Target, the bacterial RNA-binding protein Hfq: MAKAPFNIQDQYLNQSRKERIKVAVRLMSGEKLEGYIKSFDNFSVLMEIQGDMLIYKHAITSITSVDGHFRLHQ

Starting design, an 80-residue minibinder: SSPEVLDFLDGFIDPEASLEEFLRKWEEMKRDTIRMMIASRPGLSEEEKRRRYREKERKYDAALERVREEFLRRKREAAQ

Predicted starting complex, target first:
């Protein structure tokens, strides 16, 4: 029996961090930030862009891979 | 194209919320996000911080129109 339900957002963030996938984060403003996921918790994402930037998850509209080849593992 | 995408908008919009609650949530998100983004940039003068704040504020104010329309659309659908 699975211990906890999956969290697709956390799985995506963790895999992108581990695999060092460059991601594009879109904010509620429409701004696009490109960089790498360094870490995250329930409320925020730490990104390496030109330096470290902490972003609240509630400000994000989407996260995509920059090169388009990223596939979420099962 | 349609690469793999993680969408957060569903987590922000609560169609059971009132318009007033939605607008308050938006304003809080806007203010907190802009302040955090500016704070993560060391070495900015107070004048540069104010300029960046206003520039980003304009972007969030413009974006509110689109997100408010989506909120109202989802609210109508939830009521049906």
């Amino acid at each position: 029996m699975a211990k906890a339900p999956f969290n697709i957002q956390d799985q995506y963030l963790n895999q992108s961090r581990k695999e060092r996938i460059k991601v594009a984060v879109r904010l509620m403003s429409g701004e696009k930030l490109e960089g790498y996921i360094k870490s995250f918790d329930n409320f925020s994402v730490l990104m390496e862009i030109q330096g470290d930037m902490l972003i609240y998850k509630h400000a994000i509209t989407s996260i995509t891979s920059v090169d388009g080849h990223f596939r979420l593992h099962q | 194209s349609s690469p793999e995408v993680l969408d957060f908008l569903d987590g922000f919009i609560d169609p059971e919320a009132s318009l007033e609650e939605f607008l308050r949530k938006w304003e809080e998100m806007k203010r907190d996000t802009i302040r955090m983004m500016i704070a993560s940039r060391p070495g900015l003068s107070e004048e540069e911080k104010r300029r960046r704040y206003r520039e980003k504020e304009r972007k969030y104010d413009a974006a509110l129109e689109r997100v408010r329309e989506e909120f109202l659309r989802r609210k109508r659908e939830a009521a049906q």

The binder's strand pairs with the backbone of Hfq T61 and I63, while its two helices cover a neighbouring patch around Hfq M28, Y56 and A59. All structures and binding outcomes here are computed predictions, not measurements. Each variant is made from, and compared with, the incumbent, the best design so far. Target residues are labelled Hfq; all others are the binder's.

## Variant 1: D7->L

Q: Might the D7->L variant be expected to bind Hfq more poorly?

A: Yes, poorer binding is expected. On the strand, aspartate only grazes Hfq Q9 and T61. Leucine rests against Hfq Q9, but neighbouring L6 loses its packing with Hfq I63, which may outweigh the gain.

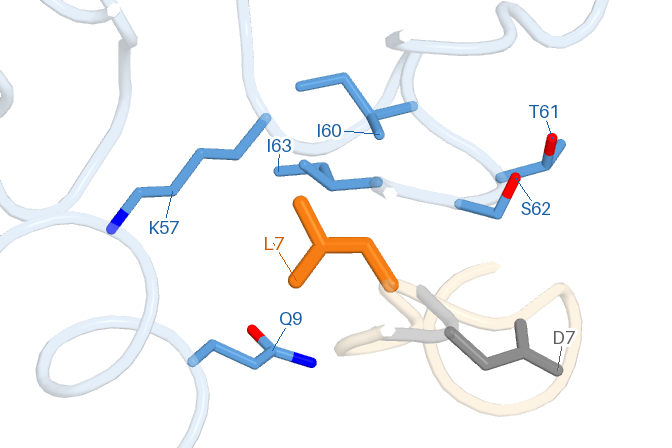
D7->L near Hfq Q9, T61 and I63, with the old side chain gray, the new one orange and target residues blue. In every panel, a dashed line is a polar contact in that particular model; only those that persist from model to model count as bonds in the text.

## Variant 2: V5->E and L6->V

Q: If V5->E and L6->V were the only differences from the incumbent, would binding remain the same?

A: No, predicted binding increases, and both are carried forward. Loop residue E5 keeps valine's contact with Hfq T64 and adds a hydrogen bond to Hfq S62. The smaller V6 gives up some packing but preserves the strand pairing, while F8 trades Hfq K57 for Hfq L13. Neither mutation can be credited alone.

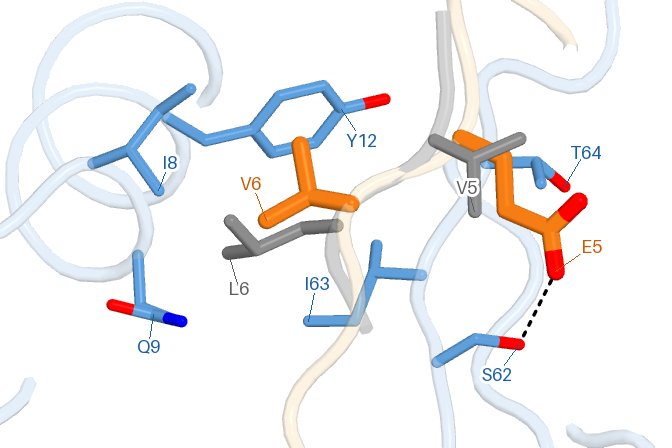
V5->E and L6->V beside Hfq Q9, Y12, S62 and T64.

## Variant 3: F8->Y

Q: True or false: the F8->Y variant would outperform the incumbent in binding Hfq.

A: False, it is predicted to underperform. Tyrosine keeps the strand's backbone bond to Hfq T61 but loses contact with Hfq L13. Its hydroxyl probably suits the greasy surface of Hfq L13, I60 and I63 poorly.

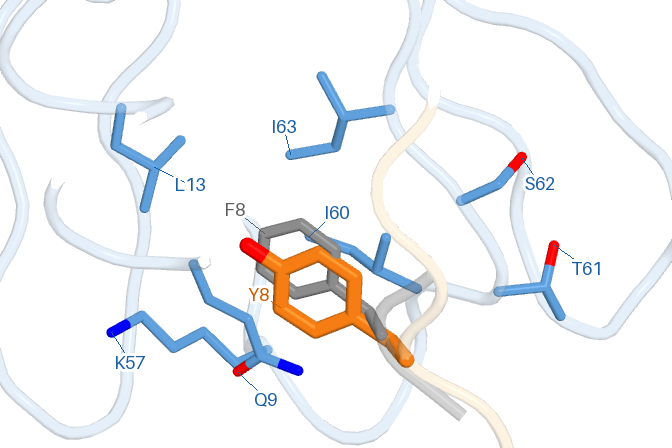
F8->Y among Hfq L13, I60, T61 and I63.

## Variant 4: S40->Y and K59->N

Q: How do S40->Y and K59->N affect this binder compared with the incumbent?

A: It probably underperforms. On the first helix, Y40 retains contact with Hfq M53 and adds hydrogen bonds to the backbone of Hfq Q50 and G51. On the second, N59 loses lysine's salt bridge to Hfq E31. Either the added bulk or the lost charge could be responsible.

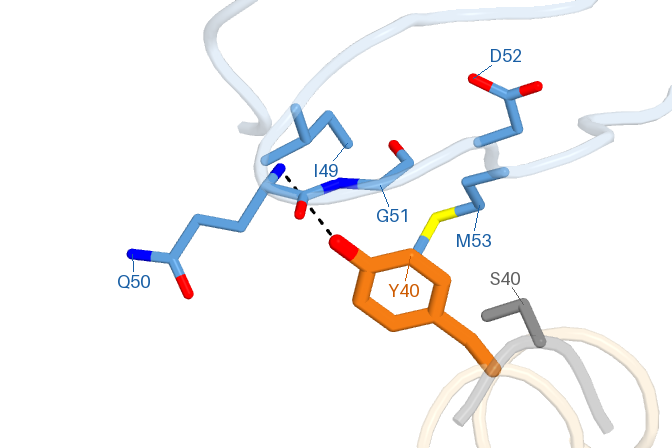
S40->Y beside Hfq Q50, G51, D52 and M53.

## Variant 5: Y60->F

Q: If we make Y60->F, do we lose affinity?

A: No, predicted affinity rises, giving a new incumbent. Both rings lie against Hfq M28 and S29 from the second helix, so shedding the hydroxyl may suit the nonpolar methionine. The gain comes even though K59 loses its salt bridge to Hfq E31.

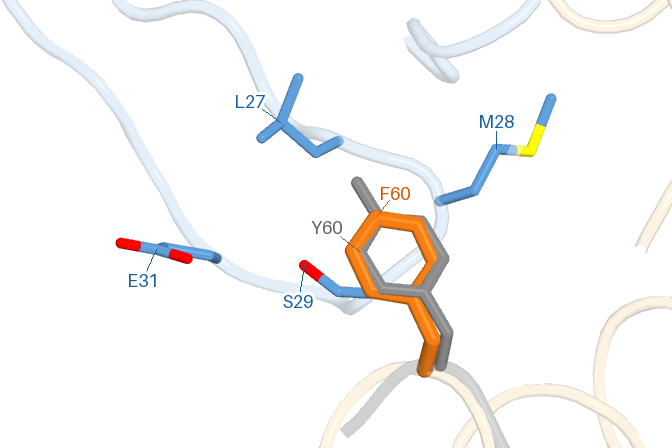
Y60->F near Hfq M28, S29 and E31.

## Variant 6: M29->Y

Q: Does binding survive M29->Y intact?

A: No, predicted binding weakens sharply. Methionine on the first helix fits among Hfq M28, H58 and A59. A rigid ring may be too bulky there, but this variant cannot be placed reliably on Hfq, so its contacts are unknown.

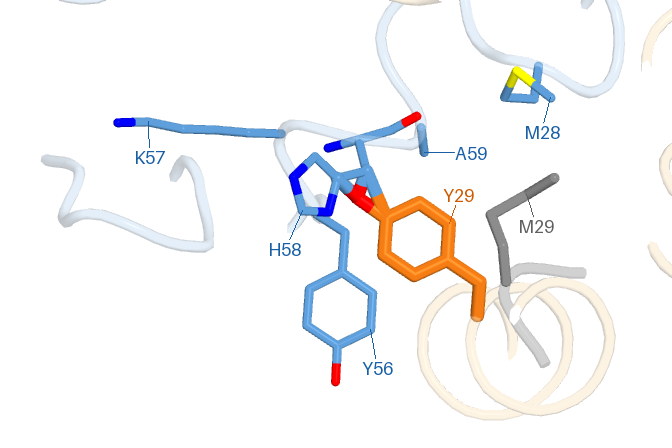
M29->Y with Hfq M28, H58 and A59.

## Variant 7: V6->L and M36->A

Q: Might the variant with V6->L and M36->A be expected to bind more poorly?

A: No, similar binding is expected, and the incumbent stays. L6 regains packing with Hfq I63. On the first helix, A36 keeps Hfq Y56 but releases Hfq L54, which S40 picks up. Hydrogen bonds from E4, E5 and D7 disappear, so gains and losses may cancel.

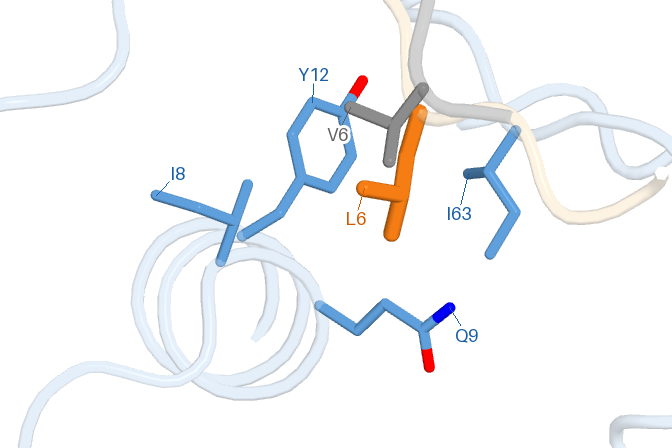
V6->L beside Hfq I8, Q9, Y12 and I63.

## Variant 8: S1->E and D10->L

Q: With S1->E and D10->L as the only differences, would binding remain the same?

A: No, computed binding falls steeply. Both sit in loops at the margin: position 1 loses faint contact with Hfq G68 and R71, while L10 newly brushes Hfq H58. Elsewhere, E4 and E5 lose hydrogen bonds as S40 and R41 gain them. These contacts do not readily explain so large a drop.

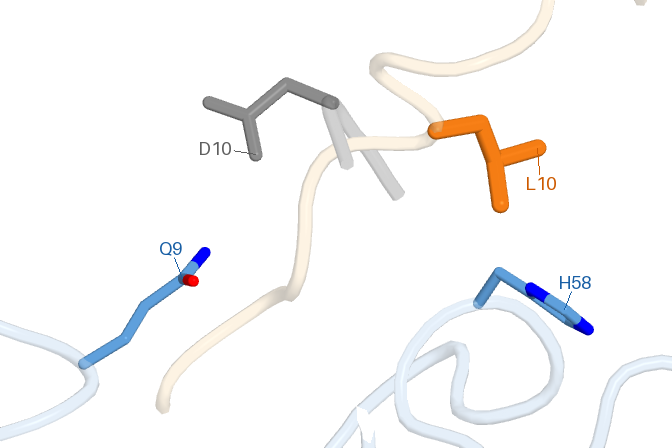
D10->L near Hfq Q9 and H58.

## Variant 9: L9->R

Q: True or false: the L9->R variant would bind Hfq better than the incumbent.

A: True, according to the prediction, and R9 is carried forward. Just past the strand, leucine touches Hfq M28, whereas arginine lies against Hfq T61. No salt bridge appears; arginine may simply pack with its stem and leave its charge in water.

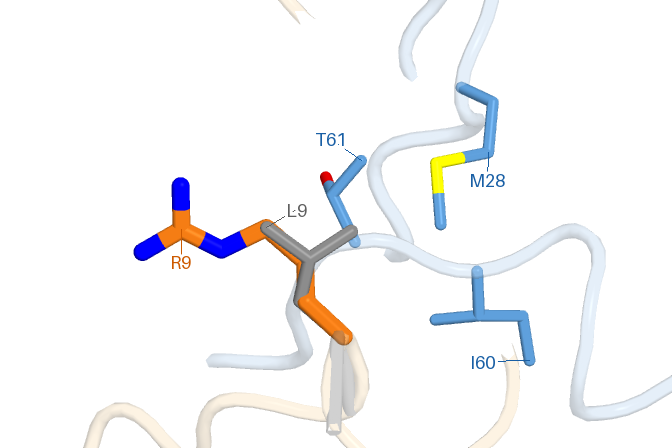
L9->R beside Hfq M28, I60 and T61.

## Variant 10: E5->N

Q: How does the E5->N variant compare with the incumbent?

A: It probably underperforms. The shorter, neutral asparagine still touches Hfq T64 but loses both packing and the hydrogen bond with Hfq S62, suggesting that glutamate's reach or charge matters here.

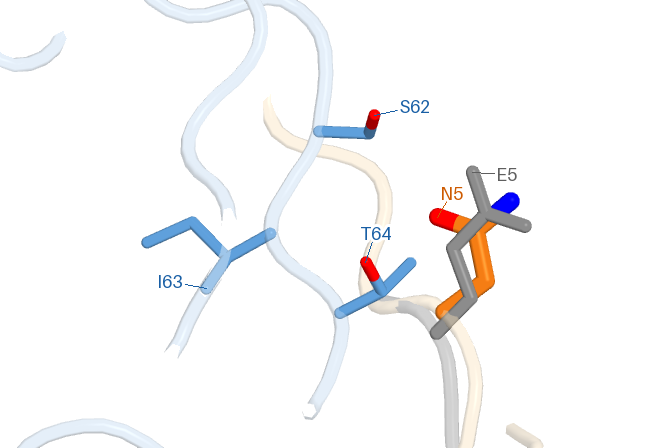
E5->N alongside Hfq S62, I63 and T64.

## Variant 11: W26->V

Q: If we make W26->V, do we lose affinity?

A: Yes, predicted affinity falls greatly. Tryptophan on the first helix covers Hfq M28, and the valine variant yields no dependable bound structure. Losing the large ring may uncover that methionine or loosen the binder's own fold.

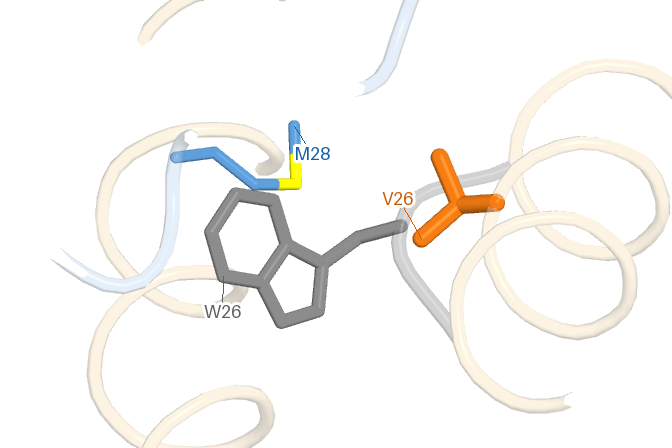
W26->V next to Hfq M28.

## Variant 12: R66->Q

Q: Does binding survive R66->Q intact?

A: Yes, modelled binding is about the same, so the incumbent stays. Arginine on the second helix only skims Hfq M28, S29 and G30, and glutamine makes no lasting contact. There seems little to lose here.

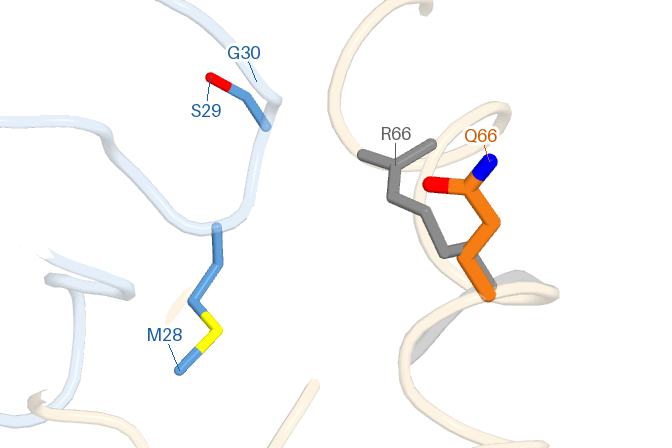
R66->Q near Hfq M28, S29 and G30.

## Variant 13: G11->T and S40->A

Q: Might the variant with G11->T and S40->A be expected to bind more poorly?

A: No, better binding is expected, and it becomes the incumbent. Where glycine hardly reaches Hfq H58, loop residue T11 nestles against Hfq K57 and H58 and hydrogen-bonds to the backbone of Hfq K57. A40 keeps serine's contact with Hfq M53, though M37 loses its own. Threonine offers a plausible explanation, but neither mutation is tested alone.

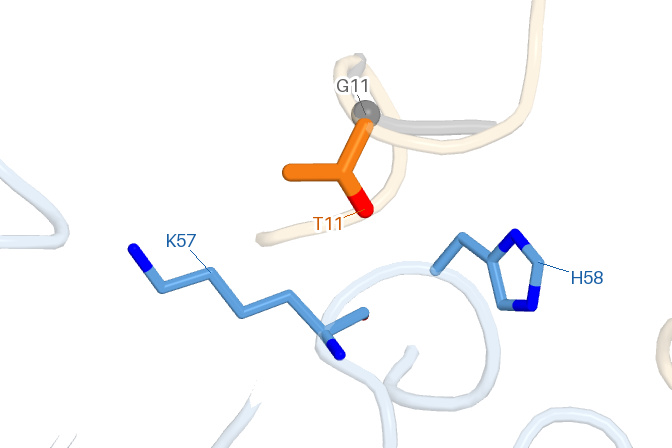
G11->T beside Hfq K57 and H58.

## Variant 14: K56->Q

Q: If K56->Q were the only difference from the incumbent, would binding remain the same?

A: Yes, predicted binding is roughly unchanged, and K56 stays. Glutamine on the second helix turns the salt bridge with Hfq E31 into a hydrogen bond, and M37 slips off Hfq L33. K59 takes over the bridge, which may compensate.

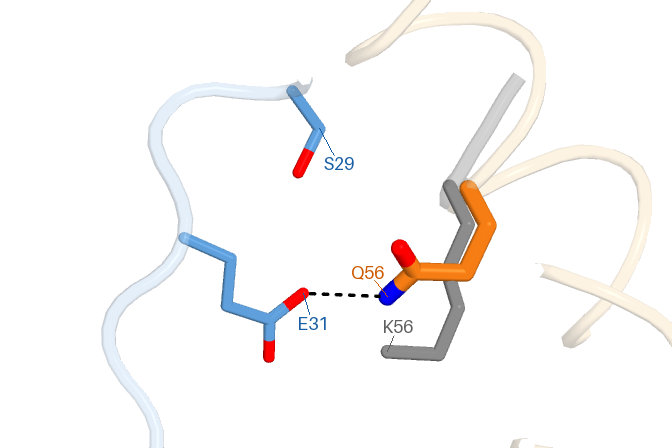
K56->Q near Hfq S29 and E31.

## Variant 15: D7->L and A63->M

Q: True or false: the variant with D7->L and A63->M would outperform the incumbent.

A: False, it is predicted to bind far worse. L7 keeps the backbone hydrogen bond to Hfq Q9, and M63, on the second helix, meets Hfq S29 as alanine does. Some contacts appear elsewhere, but T11 loses its hold on Hfq K57. D7->L alone is unfavorable in the starting design; its share of this larger loss is unknown.

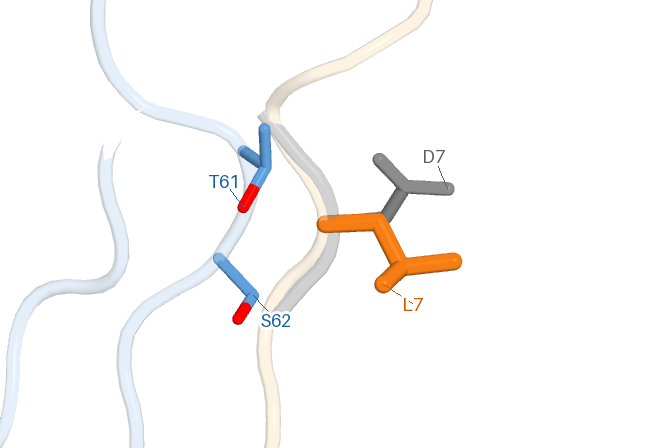
D7->L beside Hfq T61 and S62.

## Variant 16: E4->Y

Q: How does E4->Y affect this binder compared with the incumbent?

A: It probably matches the incumbent, so E4 stays. Tyrosine keeps this loop's contact with Hfq R71, reaches Hfq F70, and adds hydrogen bonds from its backbone to Hfq Y12 and S65. The contacts do not explain why no benefit follows.

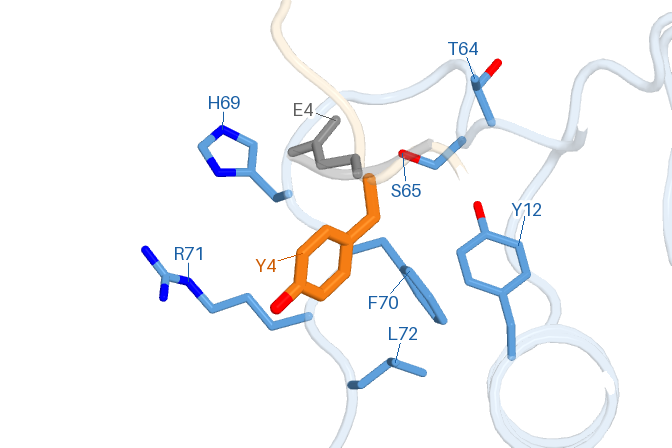
E4->Y among Hfq Y12, S65, F70 and R71.

## The resulting design

Variant 13 is the best overall and is predicted to bind far better than the start. It carries V5->E, L6->V, L9->R, G11->T, S40->A and Y60->F.

Final sequence: SSPEEVDFRDTFIDPEASLEEFLRKWEEMKRDTIRMMIAARPGLSEEEKRRRYREKERKFDAALERVREEFLRRKREAAQ

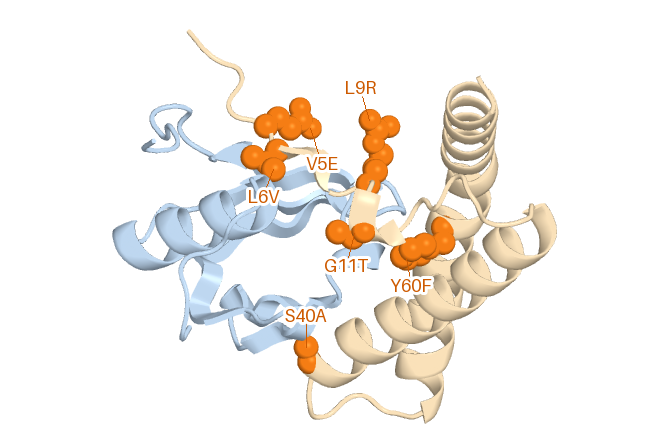
The whole final complex, with Hfq pale blue, the binder pale orange and side chains that differ from the start as orange spheres.

## What Hfq wants from a binder

The predictions favor a strand paired with Hfq T61 and I63, with valine or perhaps leucine at 6, aspartate at 7 and phenylalanine at 8. Around it, they prefer glutamate at 5 to reach Hfq S62, and arginine over leucine at 9. Threonine at 11 and alanine at 40 are favored as a pair.

On the helices, they favor nonpolar cover for Hfq M28: a large ring at 26, flexible methionine at 29 and phenylalanine at 60. Glutamine is tolerated at 56 and 66, as is tyrosine at 4.

They argue against ring hydroxyls at 8 and 60, tyrosine at 29, valine at 26, leucine at 7 and asparagine at 5. The pairs S1->E with D10->L and S40->Y with K59->N are also disfavored. Extra contacts at the rim do not by themselves improve predicted binding.